# Side-chain substitutions in a minibinder against a DUF3293 protein

The surface covered by this minibinder centred on one helix of a DUF3293 domain-containing protein from Gammaproteobacteria, polar and charged toward one end and rich in alanine toward the other. All structures and binding effects described here were computed, and none has been checked by experiment.

Target sequence: MAYSHDTDTPLAHAFAATIYRITMNPAVDLYVDHPGPATIIEWCRRVADVPGGWIITADNPGASAHSAIDNRSRGAALDAELASAGIPGLATRHIDPAGRWPDEYGQLIATGDTAFVQALAARFGQAAIVSVAPDQCRLVWLD

Starting binder sequence: SEERRERREQKYRASQLNADLLRDIRDAIDGGIDEEYAERLEDIADRLDDYAREGFDGPFSELEEIKDDLIEVLEEID

The two are predicted to dock like this:
Amino acid sequence: MAYSHDTDTPLAHAFAATIYRITMNPAVDLYVDHPGPATIIEWCRRVADVPGGWIITADNPGASAHSAIDNRSRGAALDAELASAGIPGLATRHIDPAGRWPDEYGQLIATGDTAFVQALAARFGQAAIVSVAPDQCRLVWLD
Amino acid sequence: SEERRERREQKYRASQLNADLLRDIRDAIDGGIDEEYAERLEDIADRLDDYAREGFDGPFSELEEIKDDLIEVLEEID
Repeated sequence: MAYSHDTDTPLAHAFAATIYRITMNPAVDLYVDHPGPATIIEWCRRVADVPGGWIITADNPGASAHSAIDNRSRGAALDAELASAGIPGLATRHIDPAGRWPDEYGQLIATGDTAFVQALAARFGQAAIVSVAPDQCRLVWLD
Repeated sequence: SEERRERREQKYRASQLNADLLRDIRDAIDGGIDEEYAERLEDIADRLDDYAREGFDGPFSELEEIKDDLIEVLEEID
């Protein structure tokens, strides 16, 4: 399916409503179209000397539900790719507050290599990823 | 530094083994097995997820123990 950057689709609305919960102590919630949380921005600077990061997942490629064990296996493969690249990450939980979509799991990662991240997410069949920046977190469509 | 490179290499090896074991579990479950074995494999998958959640910083011997437990379950299925 060829995605457009139409902000009025059901998929775009689902992404805009999603709570991205980053595993920190205490946990930090992040939202598309809101500023990146200060603690997350500072973490990215501390661990990788970059001004921001990305939220990426391997779950449910093509925005199509997959079994829990398949998603766990896909997540492990993504984690291995990130480890191979030396990219630091924090686990994330992606929550639909309406309860219409099951939780997804992913990583908040600290890297300035935009092309690498977008290619990686596309290899895992993802429709979009989230860029995390101090001024605003943005949905980035991958095809 | 040498310590930083060694840590990255250890994480890479651990993450690869973790992914390989979880893929083996997925393949076994997808191949159709008794619920008793599926439950045991999912418990092993939980241990792999926990190891990954800690950033692959645990001892490599922990993954080797998980691998041995996985092999034992798979041999019982045969």

The binder's first helix ran along this surface, with Tyr12 on target Ser84, Ser15 on Ala80, Ala19 on Ala76, Leu22 on Arg72 and Ser73, and Ile25 and Arg26 on Ile69. Binder Arg26 also formed a salt bridge with target Asp70. From the binder's second helix, Asp46 and Asp49 paired with target Arg72, while Phe56, in a loop, rested on target Asp79.

Each mutant was compared with the template, meaning the best design up to that point.

## Glu42Gln

Glu42Gln was predicted to bind much worse. Glu42, in the binder's second helix, had only grazed target Arg72, yet the mutant had no reliable docked position. The amide removed a negative charge near that arginine, but so faint a contact hardly explained the loss.

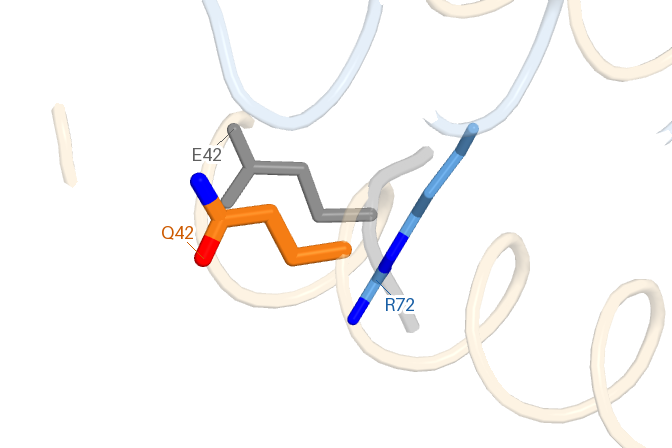
Glu42Gln near target Arg72, with the old side chain gray, the new one orange and target residues blue, as in all the close-ups. Dashes in these pictures mark polar contacts in a single prediction; the description keeps to bonds found in a majority of the models.

## Arg4Ser

Predicted binding was also far worse with Arg4Ser. Arg4, near the start of the binder's first helix, had no consistent contact with the target, so contacts did not explain why the mutant failed to dock convincingly.

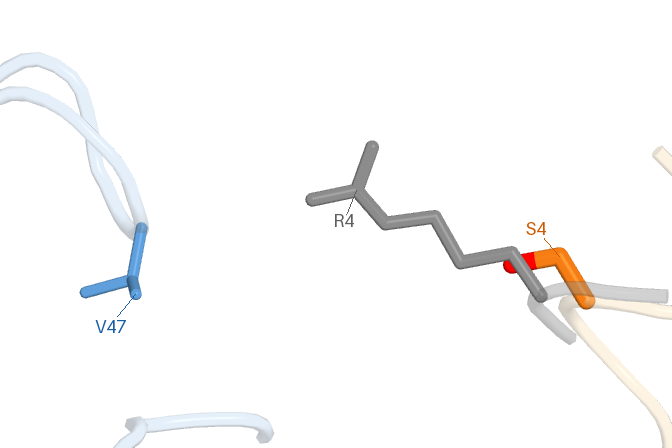
Arg4Ser overlaid on the template's pose, with target Val47.

## Leu22Gln

The Leu22Gln mutant was predicted to bind much worse. Leu22 had lain against target Arg72 and Ser73 in the middle of the interface, and glutamine gave no dependable complex. Losing nonpolar packing may have been costly with the neighbours this template provided.

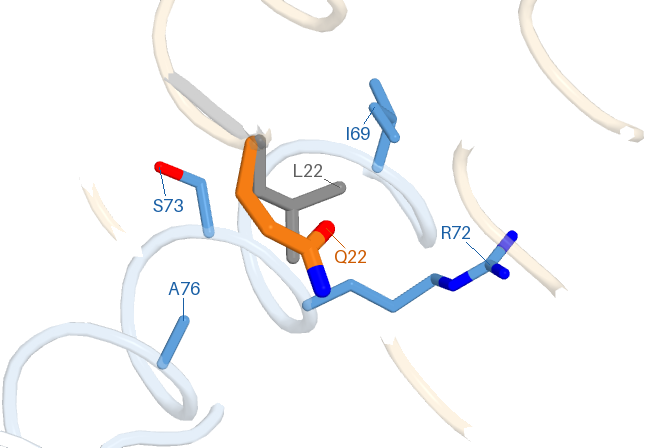
Leu22Gln overlaid on the template's pose, with target Ile69, Arg72, Ser73 and Ala76.

## Arg8Ile

With Arg8Ile, predicted binding fell sharply. Binder Arg8 had just brushed target Ala83 and Gly86 at the edge of the site. The shorter, hydrophobic isoleucine left the binder's placement uncertain, for reasons those light contacts did not reveal.

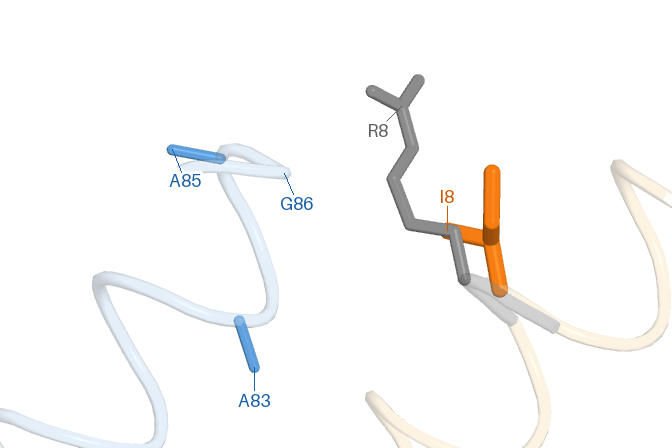
Arg8Ile overlaid on the template's pose, with target Ala83, Ala85 and Gly86.

## Leu22Pro

Leu22Pro was expected to bind far worse. The leucine's packing on target Arg72 and Ser73 gave way to an unresolved binding mode. Proline cannot donate a backbone hydrogen bond, so it probably also distorted the binder's first helix.

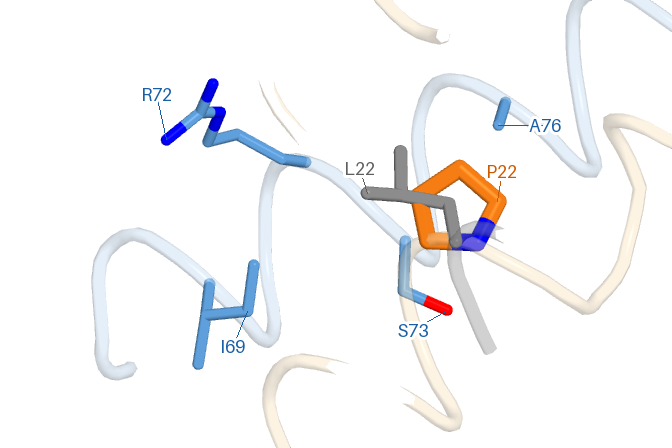
Leu22Pro overlaid on the template's pose, with target Ile69, Arg72, Ser73 and Ala76.

## Arg26Glu

Reversing a charge with Arg26Glu made predicted binding much worse. Binder Arg26 had leaned on target Ile69 and Ser73 while pairing with Asp70. Glutamate would likely repel that aspartate, and the mutant found no settled position.

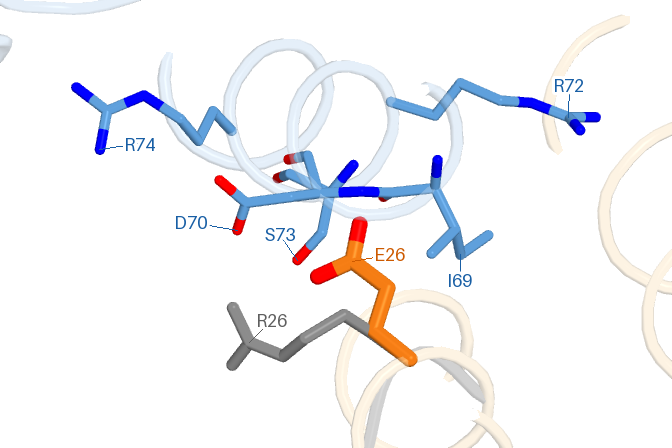
Arg26Glu overlaid on the template's pose, with target Ile69, Asp70, Arg72, Ser73 and Arg74.

## Gln16Phe

Gln16Phe was predicted to bind far worse. Gln16, in the binder's first helix, had only skimmed target Ala80, and phenylalanine yielded no credible complex. The ring may have crowded the two helices, though the contacts did not establish that.

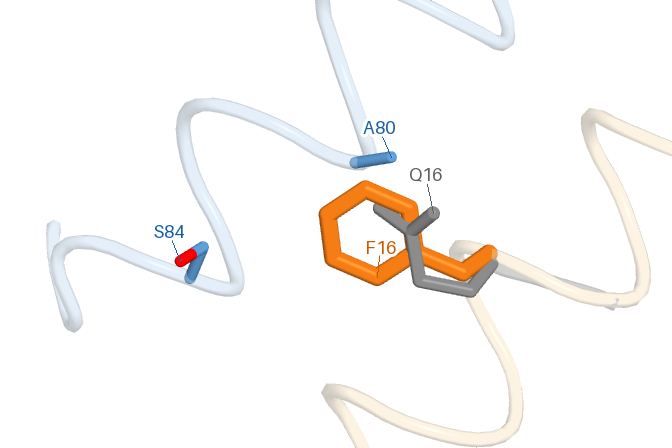
Gln16Phe overlaid on the template's pose, with target Ala80 and Ser84.

## Arg26Asn

For Arg26Asn, predicted binding was again much worse. Asparagine had neither the arginine's reach toward target Ile69 and Ser73 nor its charge for Asp70, and docking became unreliable. Repulsion alone therefore seemed insufficient to explain this position's sensitivity.

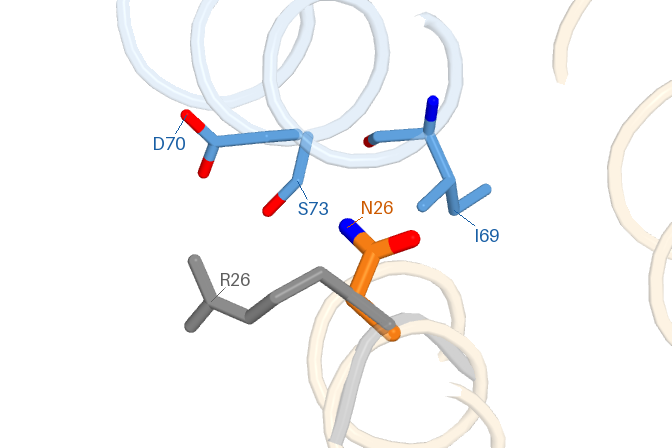
Arg26Asn overlaid on the template's pose, with target Ile69, Asp70 and Ser73.

## Tyr12Lys

Tyr12Lys was predicted to bind much better and became the template. Both side chains rested on target Ser84, so no new partner accounted for the gain. A flexible, polar-tipped lysine may have suited this end of the target helix better than a bulky ring.

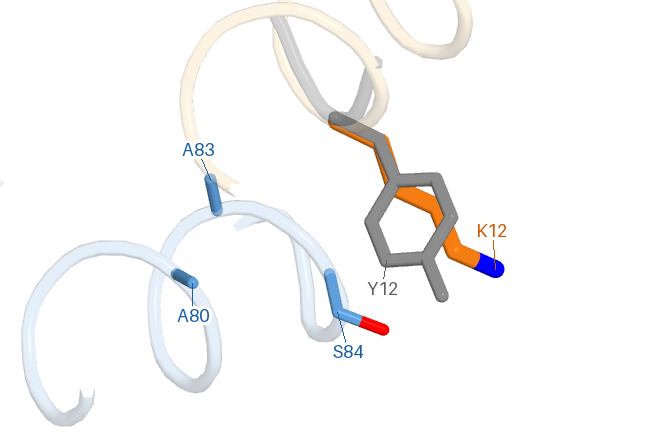
Tyr12Lys with target Ala80, Ala83 and Ser84.

## Arg26Lys

Predicted binding improved with Arg26Lys, which was carried forward alongside Lys12. Lysine kept the arginine's packing against target Ile69, Asp70 and Ser73, but not its salt bridge to Asp70. That bridge was apparently dispensable when a long, positive side chain remained, although the contacts did not show why lysine was preferred.

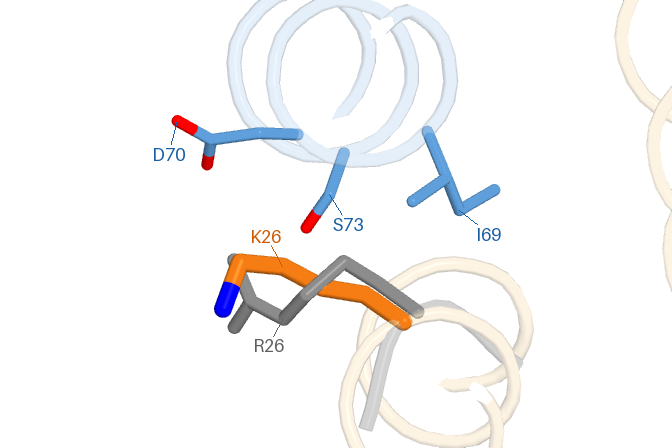
Arg26Lys with target Ile69, Asp70 and Ser73.

## Lys26Ala

Lys26Ala was predicted to bind far worse. Where lysine had spanned target Ile69, Asp70 and Ser73, alanine offered only a methyl group, and no trustworthy complex emerged. As with glutamate and asparagine, this suggested a need for length, positive charge or both.

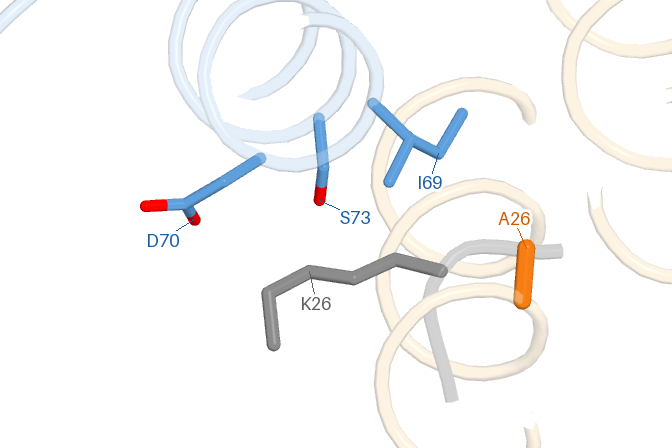
Lys26Ala overlaid on the template's pose, with target Ile69, Asp70 and Ser73.

## Leu22Gln and Asp49Phe

Together, Leu22Gln and Asp49Phe were predicted to bind better, and both entered the template. Binder Gln22 kept the leucine's contacts with target Arg72, Ser73 and Ala76. Phe49 gave up the aspartate's salt bridge but still lay against Arg72, and it also reached target Tyr105 on a nearby strand. An aromatic ring can pair well with both arginine and tyrosine.

Elsewhere, binder Arg53 gained packing on target Ala91 and a hydrogen bond to the backbone of Thr92. Binder Glu42 settled against target Ile69, while Ile25 lost its packing there. Neither substitution could take sole credit. Leu22Gln had fared badly alone in the starting design, so its effect apparently depended on the rest of the binder.

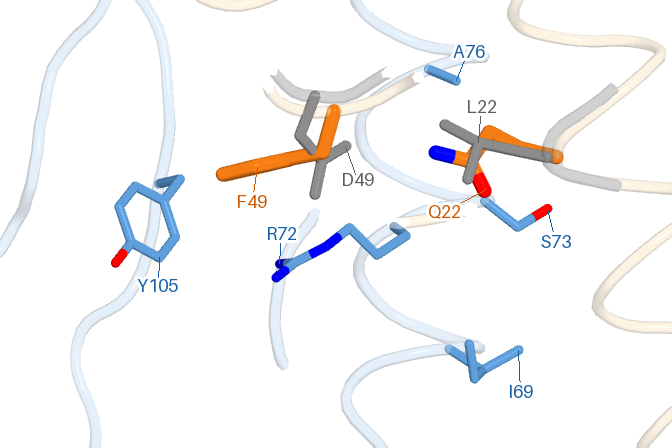
Leu22Gln and Asp49Phe with target Ile69, Arg72, Ser73, Ala76 and Tyr105.

## Ile25Thr and Glu42Arg

Combining Ile25Thr with Glu42Arg left predicted binding about the same, and the template was retained. Binder Thr25 grazed target Ile69 as the isoleucine had, whereas Arg42 lost the glutamate's contact with Ile69. Both positions seemed peripheral by now, unless their effects cancelled. That tolerance also argued against a general need for negative charge at position 42.

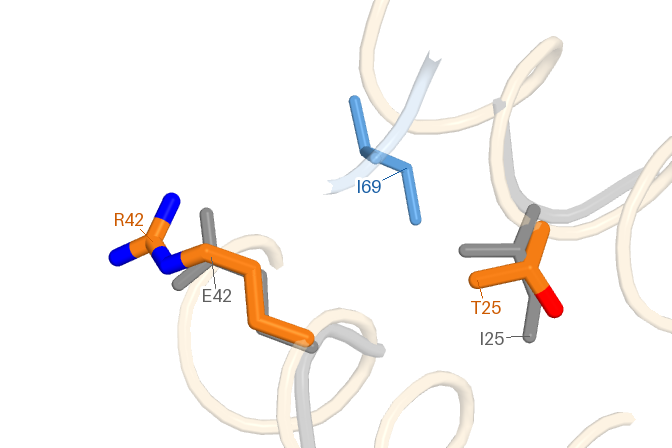
Ile25Thr and Glu42Arg with target Ile69.

## Phe49Ile

The Phe49Ile mutant was predicted to bind much worse. Binder Phe49 had touched both target Arg72 and Tyr105, and with isoleucine the complex was no longer well defined. Hydrophobicity alone seemed inadequate: a branched side chain offered neither the ring's flat face nor the original aspartate's charge to engage Arg72.

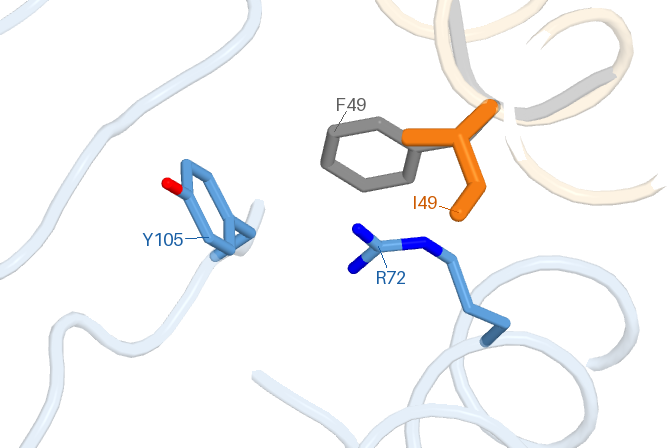
Phe49Ile overlaid on the template's pose, with target Arg72 and Tyr105.

## Arg53Gln

Arg53Gln made little difference to predicted binding and was not adopted. Binder Arg53 had packed against target Ala91 and Tyr105 and hydrogen-bonded to the backbones of Thr92 and Gly106. Glutamine only brushed target Thr23, Ala91, Thr92 and Tyr105. The arginine's bonds apparently added little, perhaps because water could satisfy those backbone groups about as well.

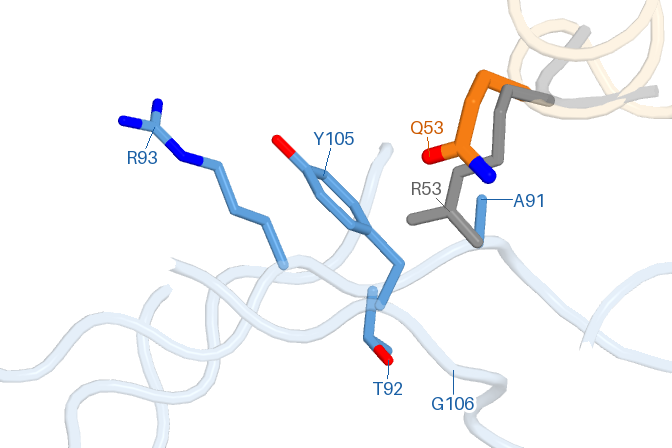
Arg53Gln with target Ala91, Thr92, Arg93, Tyr105 and Gly106.

## Lys12His and Gln22Ile

Predicted binding was far worse when Lys12His accompanied Gln22Ile. Binder Lys12 had rested on target Ser84, and Gln22 on Arg72, Ser73 and Ala76, but the mutant had no clear placement. Either the ring at position 12 or branching close to the backbone at position 22 could have been responsible.

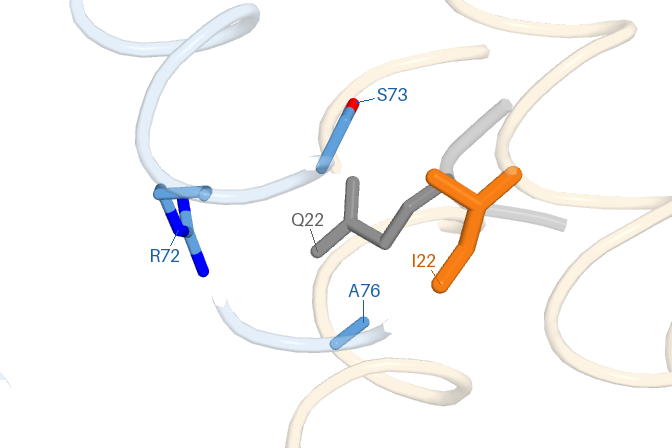
Gln22Ile with target Arg72, Ser73 and Ala76.

## Lys26Ser and Phe49Ser

Lys26Ser with Phe49Ser was expected to bind much worse. Small serines replaced the lysine covering target Ile69, Asp70 and Ser73 and the ring touching Arg72 and Tyr105, leaving no convincing complex. Both positions had been sensitive individually, but their shares of this loss could not be separated.

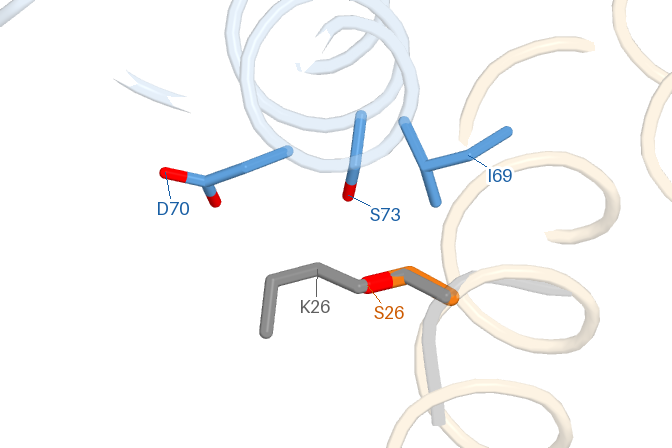
Lys26Ser overlaid on the template's pose, with target Ile69, Asp70 and Ser73.

## What the predictions favor at this site

The best design carried Tyr12Lys, Leu22Gln, Arg26Lys and Asp49Phe. It had a confidently modelled interface and was predicted to bind much better than the starting binder.

Final binder sequence: SEERRERREQKKRASQLNADLQRDIKDAIDGGIDEEYAERLEDIADRLFDYAREGFDGPFSELEEIKDDLIEVLEEID

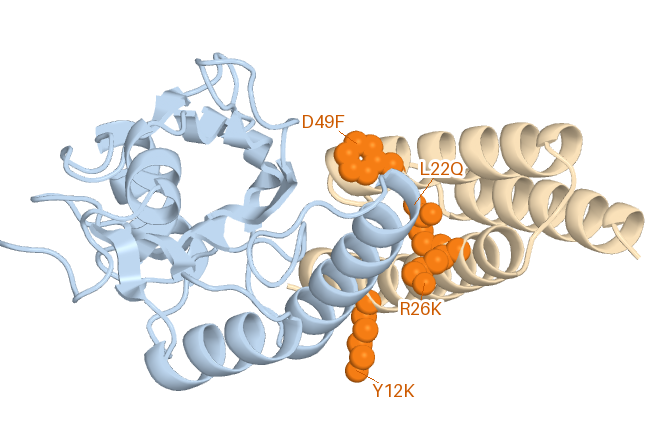
The final complex, with the target pale blue, the binder pale orange and side chains that differ from the start shown as orange spheres.

The predictions favored a long, positive side chain at binder position 26, preferably lysine, across target Ile69, Asp70 and Ser73. They favored lysine over tyrosine at position 12, beside target Ser84, and phenylalanine over isoleucine at position 49, against target Arg72 and Tyr105. Glutamine suited position 22 in the company of Lys12, Lys26 and Phe49.

Small binder residues Ser15 and Ala19 faced target Ala80 and Ala76, Ile29 met Ile69, Asp46 paired with Arg72, and Phe56 lay on Asp79, though none of these was varied. Binder positions 25, 42 and 53 appeared more forgiving in the improved template.

The models argued against short or acidic residues at position 26, proline at 22 and phenylalanine at 16. They also favored caution at the margins, since replacing Arg4, Arg8 or Glu42 in the starting binder sharply worsened predicted binding despite little or no contact with the target.